# Designing a nanobody against an ArsR-type protein

The target is an HTH arsR-type domain-containing protein from Acetobacteraceae.

Target sequence: MSTLTPESARTLSEFLKVYTQPQRLLILDTLLRGERAVSDIESQTGVTQPTLSQQLATLRRAGVIVARRKSRAIFYALASDAETRRVRLLLGVANDASLPADAGSPYLCTASSPRRESGASFARVHPLL

Starting nanobody, numbered sequentially along the chain: QVQLQESGGGLEQPGGSLRLSCATSGVTSNINVIGWYRQAPGKQRELVATFYFRFGPLYADFVEGRFTISRDNAKNTVYLQMNGLRPEDTAVYYCHALADDEDDPITEHYWGQGTQVTVSS

Here is the predicted structure of the unmutated complex.
Amino acid sequence: MSTLTPESARTLSEFLKVYTQPQRLLILDTLLRGERAVSDIESQTGVTQPTLSQQLATLRRAGVIVARRKSRAIFYALASDAETRRVRLLLGVANDASLPADAGSPYLCTASSPRRESGASFARVHPLL
Amino acid sequence: QVQLQESGGGLEQPGGSLRLSCATSGVTSNINVIGWYRQAPGKQRELVATFYFRFGPLYADFVEGRFTISRDNAKNTVYLQMNGLRPEDTAVYYCHALADDEDDPITEHYWGQGTQVTVSS
Repeated sequence: MSTLTPESARTLSEFLKVYTQPQRLLILDTLLRGERAVSDIESQTGVTQPTLSQQLATLRRAGVIVARRKSRAIFYALASDAETRRVRLLLGVANDASLPADAGSPYLCTASSPRRESGASFARVHPLL
Repeated sequence: QVQLQESGGGLEQPGGSLRLSCATSGVTSNINVIGWYRQAPGKQRELVATFYFRFGPLYADFVEGRFTISRDNAKNTVYLQMNGLRPEDTAVYYCHALADDEDDPITEHYWGQGTQVTVSS
């Protein structure tokens, strides 16, 4: 996107704060694995009432999660594929915190696939798409 | 219940501009988010931009700074200003709202009828 401005940085910061409260991170991690009833969220996260309801309402009103009635229970899910991707990225940062970016490891993670790097000695050997 | 009405679509040349509107009416719920989506023929509907009423706008990567969402609270309308239009922006554009009541946690989903945007190739 465009370079961040002070205003867009503030907007992004306020947006990220919705996700990054510890109890909300726990709730969001549970929802990455699929739609969950309130009781399942409580048992898997350890966040108890009334705090759980408050955190769920905050996330719902921010548009991060949605609720629907199924049978006799209320189920929560991430609001969209975009929200799911965002939550996965945010949680992945924490999981990679101990991994140094030594010596260009990011360059080796299938980023460039051989489709366009054909110029080396093996370029003539794969007449690829 | 909420009703959404899009307008502002039309035919434009590459590099041109259009401003789409999403007017909301019949509001008995709190609208939390309005998203703009688009669907080209034979393609799946894809998110263009999301306006979070609490936090402001976020955009899909392909927008590349060309589109801007704004809101006019007095008219209950959210706009999508589309600049630098390209042929690949040709699609039906829909607005979508997520809403709820203060007393009922169930999320309500509303879609508009769509407005056609066509950019000549």

Every structure and outcome here is a computer prediction, with nothing measured in the lab.

## The three binding loops

Round 1 changes the nanobody's Asn32 to Asp and Ile106 to Leu. Asn32, in CDR1, rests against target Arg61, while Ile106, in CDR3, lies against target Arg68, Arg69 and Ile74. The predicted effect is strongly negative. No reliable complex emerges to show why, and the starting sequence remains the working design.

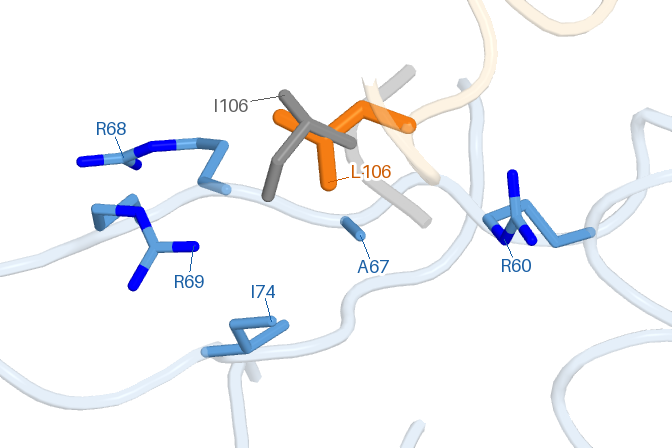
Ile106 to Leu near target Arg68, Arg69 and Ile74, with the old side chain gray, the new one orange and target residues blue. Throughout, dashed lines are the polar contacts of just the one model drawn; some don't hold up in repeat predictions, and the text doesn't count them.

Round 2 pairs Ile106 to Leu with Leu58 to Phe, at a CDR2 position touching target Phe15. The pair outperforms in silico and enters the working design. Phe58 stays on Phe15, perhaps gaining from aromatic packing, and Leu106 adds target Ala67. Binder Pro105 trades a backbone hydrogen bond to target Arg60 for contact with Ile74. Neither mutation earns sole credit, but Asp32 now looks the likelier problem in round 1.

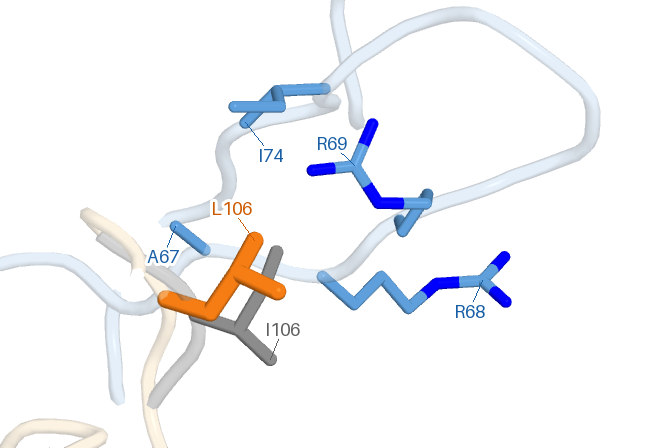
Ile106 to Leu beside target Ala67, Arg68, Arg69 and Ile74.

Round 3 tries Val33 to Gln and Phe55 to Tyr. Val33 in CDR1 grazes target Ala62 and Gly63, and Phe55 in CDR2 covers Glu14, Phe15 and Val18 on a target helix. The variant is a far poorer predicted binder and cannot be placed with confidence. Both mutations add polar groups, which may be costly to bury here.

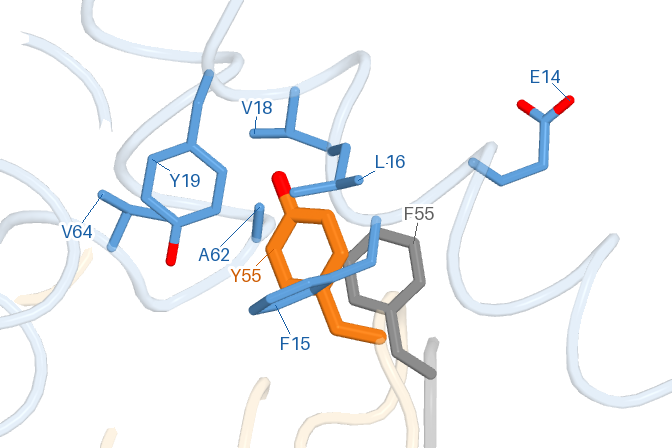
Phe55 to Tyr, overlaid on the earlier pose, near target Glu14, Phe15 and Val18.

## Around target Arg60 and Arg61

In round 4, the mutation is Pro105 to Ile, at a CDR3 residue leaning on target Ile74. It is predicted to be highly advantageous and is carried forward. Ile105 makes a backbone hydrogen bond to target Arg60. Binder Asp104 gains one too, along with salt bridges to both Arg60 and Arg61. Proline restricts the backbone, so removing it probably lets the loop turn its acidic residue toward the arginines.

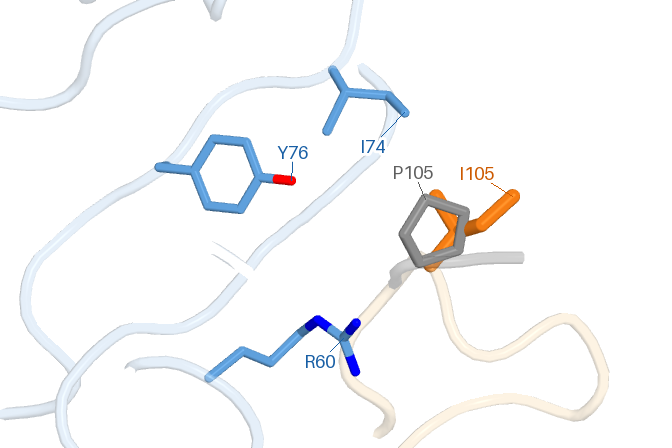
Pro105 to Ile with target Arg60, Ile74 and Tyr76.

Round 5 changes Asn32 to Tyr, where the binder meets target Arg61. This underperforms the working design in silico. The ring touches both Arg60 and Arg61, but binder Asp104 loses both salt bridges, suggesting that the added bulk displaces more valuable interactions.

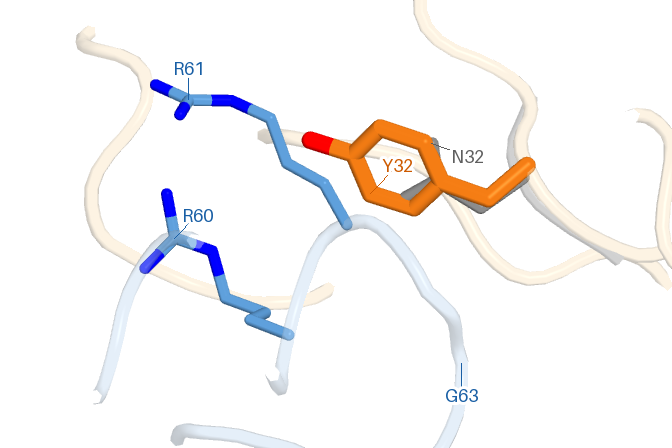
Asn32 to Tyr beside target Arg60, Arg61 and Gly63.

Round 6 combines Asn32 to Asp, next to target Arg61, with Phe55 to Ala, over target Glu14, Phe15 and Val18. A much weaker binder is expected, and no dependable pose is found. Alanine would leave the helix less covered, though Asp32, shared with round 1, may also be responsible.

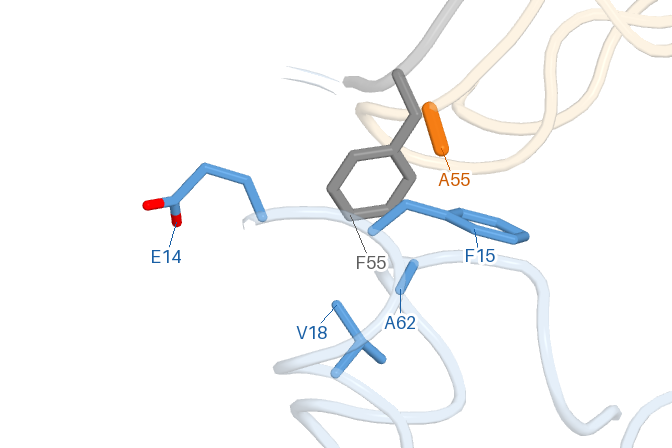
Phe55 to Ala, overlaid on the earlier pose, facing target Glu14, Phe15 and Val18.

Round 7 makes Phe58 to Leu and Asp104 to Glu, altering a contact with target Phe15 and the bridges to both arginines. The predicted effect is negative. Leu58 sits against target Ala82 and Arg86 instead, while Glu104 keeps the backbone bond but bridges only Arg61. Either the missing ring or the longer acid could account for the decline.

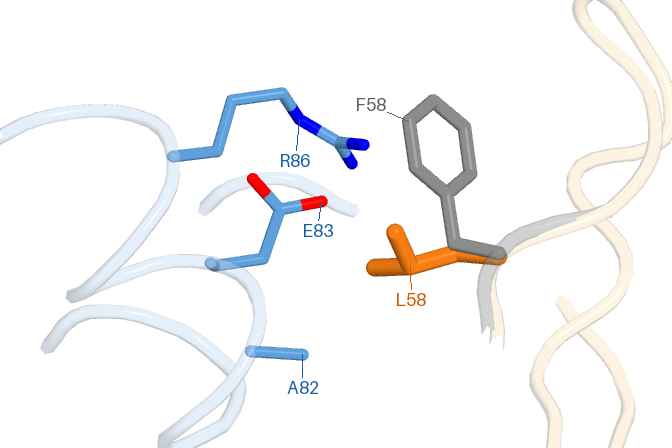
Phe58 to Leu near target Ala82, Glu83 and Arg86, with the old binder overlaid on the new pose.

Round 8 tests Thr107 to Asn. This CDR3 threonine touches Val66 on a target strand and hydrogen-bonds to the backbone of Ala67 through both its own backbone and its side chain. The result is a poorer predicted binder. Asn107 keeps those interactions and reaches target Arg60, which also gains a backbone bond from binder Leu106. The contacts do not explain the loss, but threonine's beta-branched shape may better support strand pairing.

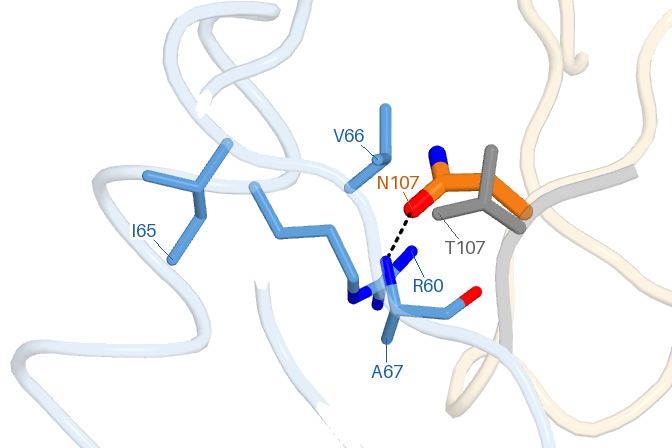
Thr107 to Asn alongside target Arg60, Val66 and Ala67.

Round 9 changes Asp104 to Gly at the target arginines and Thr107 to Asp at the target strand. Together they are predicted to be severely damaging. Gly104 makes backbone bonds to Arg60 and Arg61, and Asp107 keeps the strand bonds while forming a salt bridge with Arg60. That bridge apparently cannot make up for removing the original aspartate and threonine, and glycine may also loosen the loop.

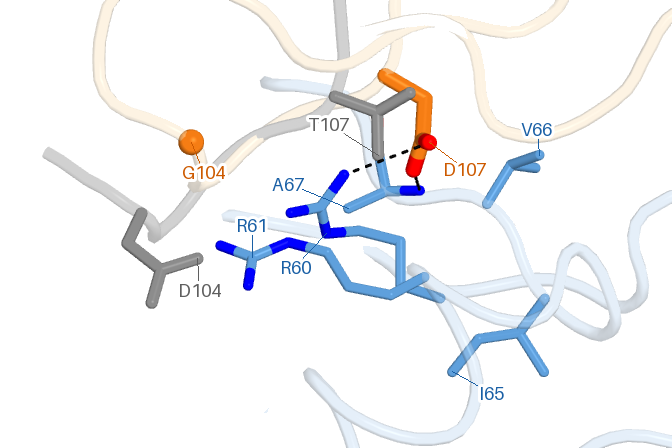
Asp104 to Gly and Thr107 to Asp with target Arg60, Arg61, Val66 and Ala67.

## The CDR1 and CDR2 side

Round 10 changes Tyr59 to Gln, at a CDR2 position with no consistent target contact. The variant is a better predicted binder and becomes the working design. Gln59 has no lasting contact either, so the interface offers no explanation.

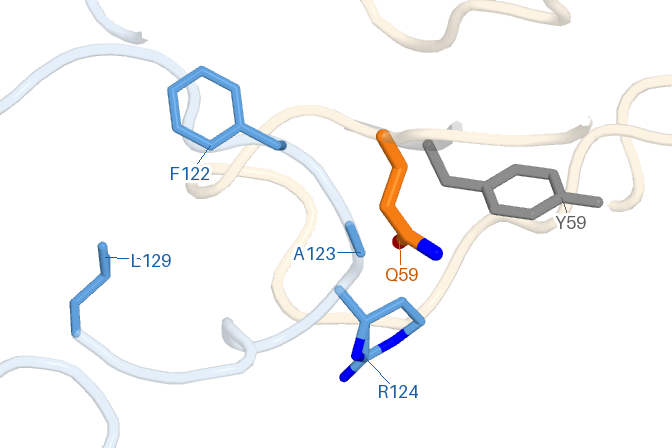
Tyr59 to Gln, shown with target Phe122, Ala123, Arg124 and Leu129.

Round 11 takes Asn32 to Gln, lengthening the amide against target Arg61 by one carbon. It underperforms by a wide margin in silico. The nanobody shifts, and Gln32 finds no steady partner. Since the amide is retained, side-chain length seems to matter here.

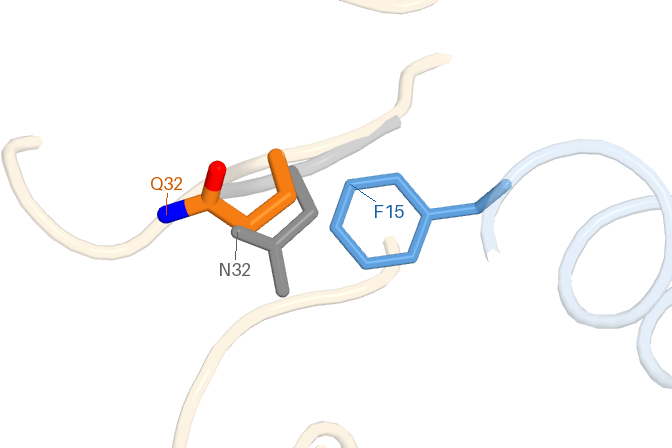
Asn32 to Gln with target Phe15, the old binder overlaid on the new pose.

Round 12 examines Tyr52 to Trp in CDR2. The tyrosine rests on target Phe15 and hydrogen-bonds to target Glu83 and Arg86. This variant is expected to be a weaker binder. In a shifted pose, Trp52 contacts target Phe15, Val64 and Glu83 but makes neither hydrogen bond. A larger ring seems a poor exchange for the hydroxyl.

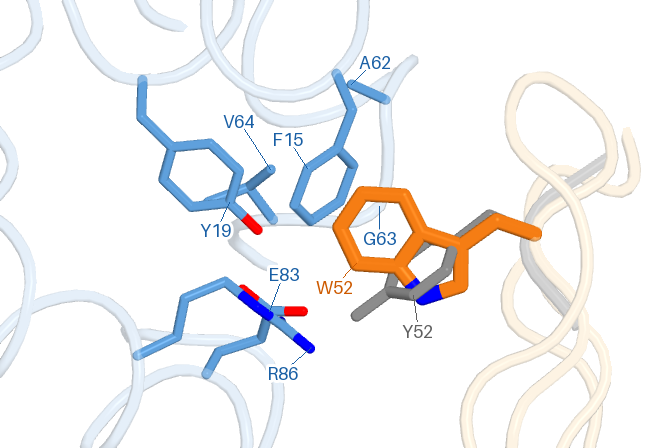
Tyr52 to Trp among target Phe15, Val64, Glu83 and Arg86.

## CDR3 along the target strands

Round 13 brings Thr107 to Leu, replacing a residue that touches target Val66 and Ala67 and bonds to the latter's backbone. The predicted effect is sharply negative, with no trustworthy pose. Like asparagine and aspartate, leucine lacks threonine's hydroxyl and beta branch, and it may also be too bulky.

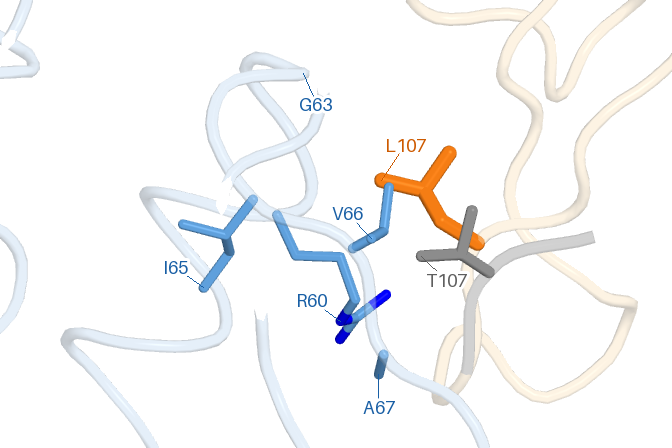
Thr107 to Leu near target Ile65, Val66 and Ala67.

Round 14 trims Ile105 to Val, where the binder's backbone bonds to target Arg60. The mutation is predicted to be tolerated, with no clear change, and the working design keeps isoleucine. The bond persists, supporting the idea that round 4 owed more to removing proline than to isoleucine itself.

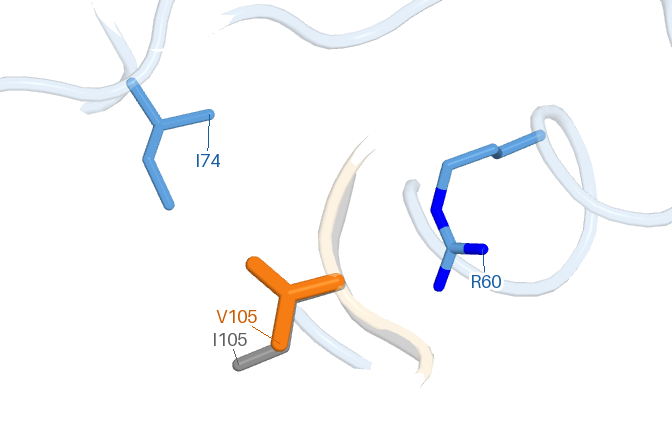
Ile105 to Val with target Arg60 and Ile74.

Round 15 joins Asp100 to Leu with Leu106 to Gly. Asp100 forms a salt bridge with target Arg60, and Leu106 nestles against target Ala67, Arg68, Arg69 and Ile74. The pair underperforms in silico. Leu100 touches Arg60 and Arg61 without pairing charges, and Gly106 only brushes the target. As the pose moves, binder Asn32 swaps its packing for bonds to the backbone of those two arginines, and binder Asp101 bridges to Arg69, apparently without repaying the losses.

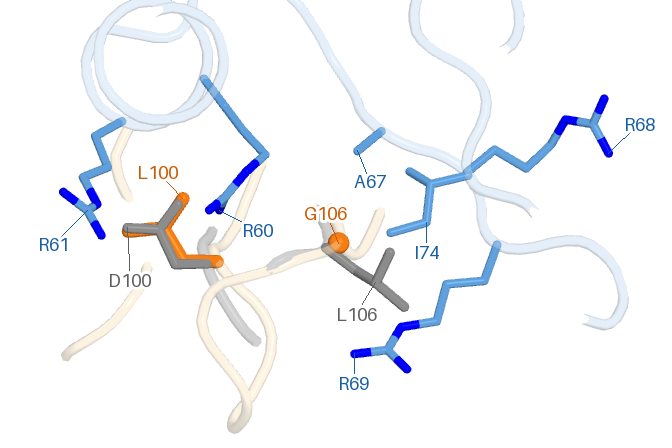
Asp100 to Leu and Leu106 to Gly near target Arg60, Arg61, Arg69 and Ile74.

Round 16 changes His109 to Glu, at a contact with target Val66. The predicted effect is about neutral, and histidine stays. Glu109 loses that contact and binder Val33 leaves target Gly63, while binder Asn32 gains a bond to target Arg60's backbone. The lost contacts may be minor, or offset by the new one.

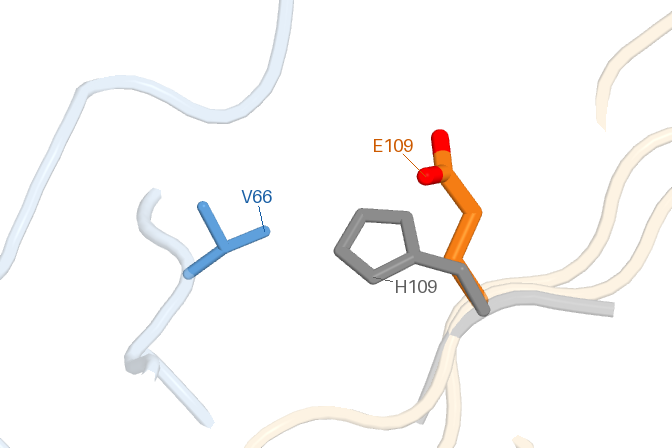
His109 to Glu beside target Val66.

## Between target Phe15 and Glu83

Round 17 couples Tyr52 to Ile with Asp104 to Thr. The tyrosine engages target Phe15, Glu83 and Arg86, and the aspartate holds target Arg60 and Arg61. The outcome is a much poorer predicted binder. Ile52 merely skims target Phe15 and Ala62, and Thr104 hardly reaches target Ile74, which binder Ile105 now contacts. Both sets of polar interactions vanish, so either mutation could be responsible.

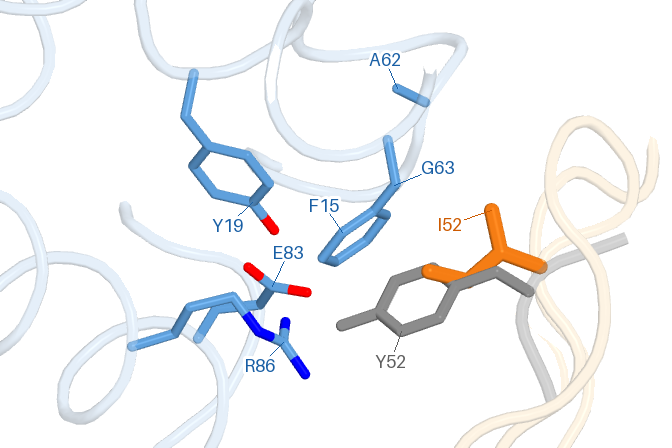
Tyr52 to Ile among target Phe15, Ala62, Glu83 and Arg86.

Round 18 changes Tyr52 to Asp alone, at the same site. It is predicted to be very damaging, and no convincing complex forms. Aspartate has no ring for target Phe15 and may repel target Glu83.

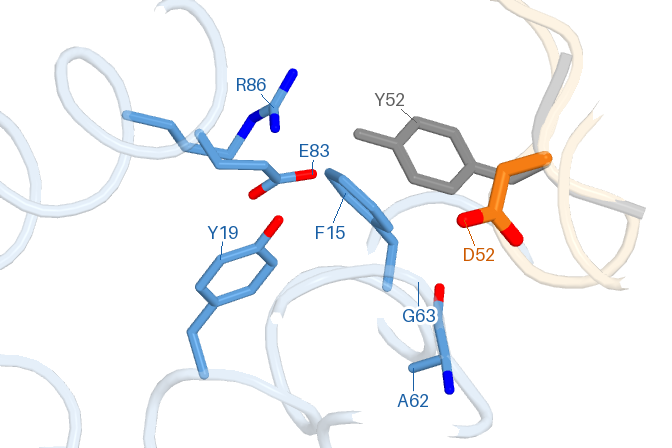
Tyr52 to Asp, overlaid on the earlier pose, near target Phe15, Glu83 and Arg86.

## The whole interface

The best design is the working design from round 10, carrying Leu58 to Phe, Tyr59 to Gln, Pro105 to Ile and Ile106 to Leu. It is a far better predicted binder than the start, with a confidently modelled interface.

Final sequence: QVQLQESGGGLEQPGGSLRLSCATSGVTSNINVIGWYRQAPGKQRELVATFYFRFGPFQADFVEGRFTISRDNAKNTVYLQMNGLRPEDTAVYYCHALADDEDDILTEHYWGQGTQVTVSS

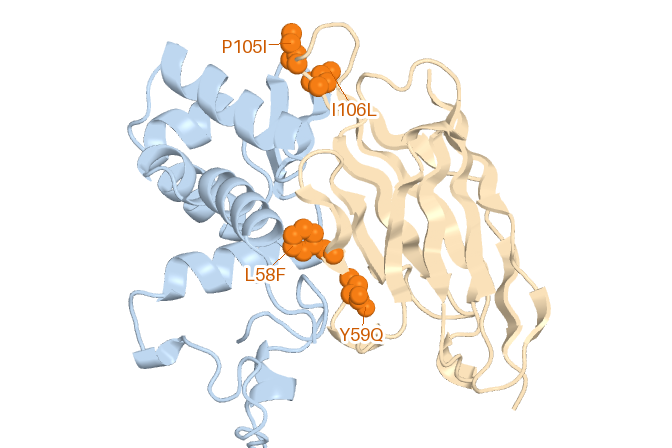
The final complex, with the target pale blue, the binder pale orange and mutated side chains as orange spheres.

The predictions favor a CDR3 that meets target Arg60 and Arg61 with aspartates at binder positions 100 and 104, followed by isoleucine or valine rather than proline at 105. Along the target strands, they favor a hydrophobic Leu106 and a small, hydrogen-bonding Thr107, while position 109 appears more forgiving.

Around target Phe15, they favor the binder's aromatic Tyr52, Phe55 and Phe58, with the tyrosine also bonding to target Glu83 and Arg86. Binder Gln59 is preferred for reasons the contacts leave open, and the evidence for positions 55, 58, 100, 104 and 106 comes only from paired mutations. The predictions argue against enlarging Asn32, replacing Tyr52 or Thr107, or giving up the salt bridges to the arginines in exchange for extra packing.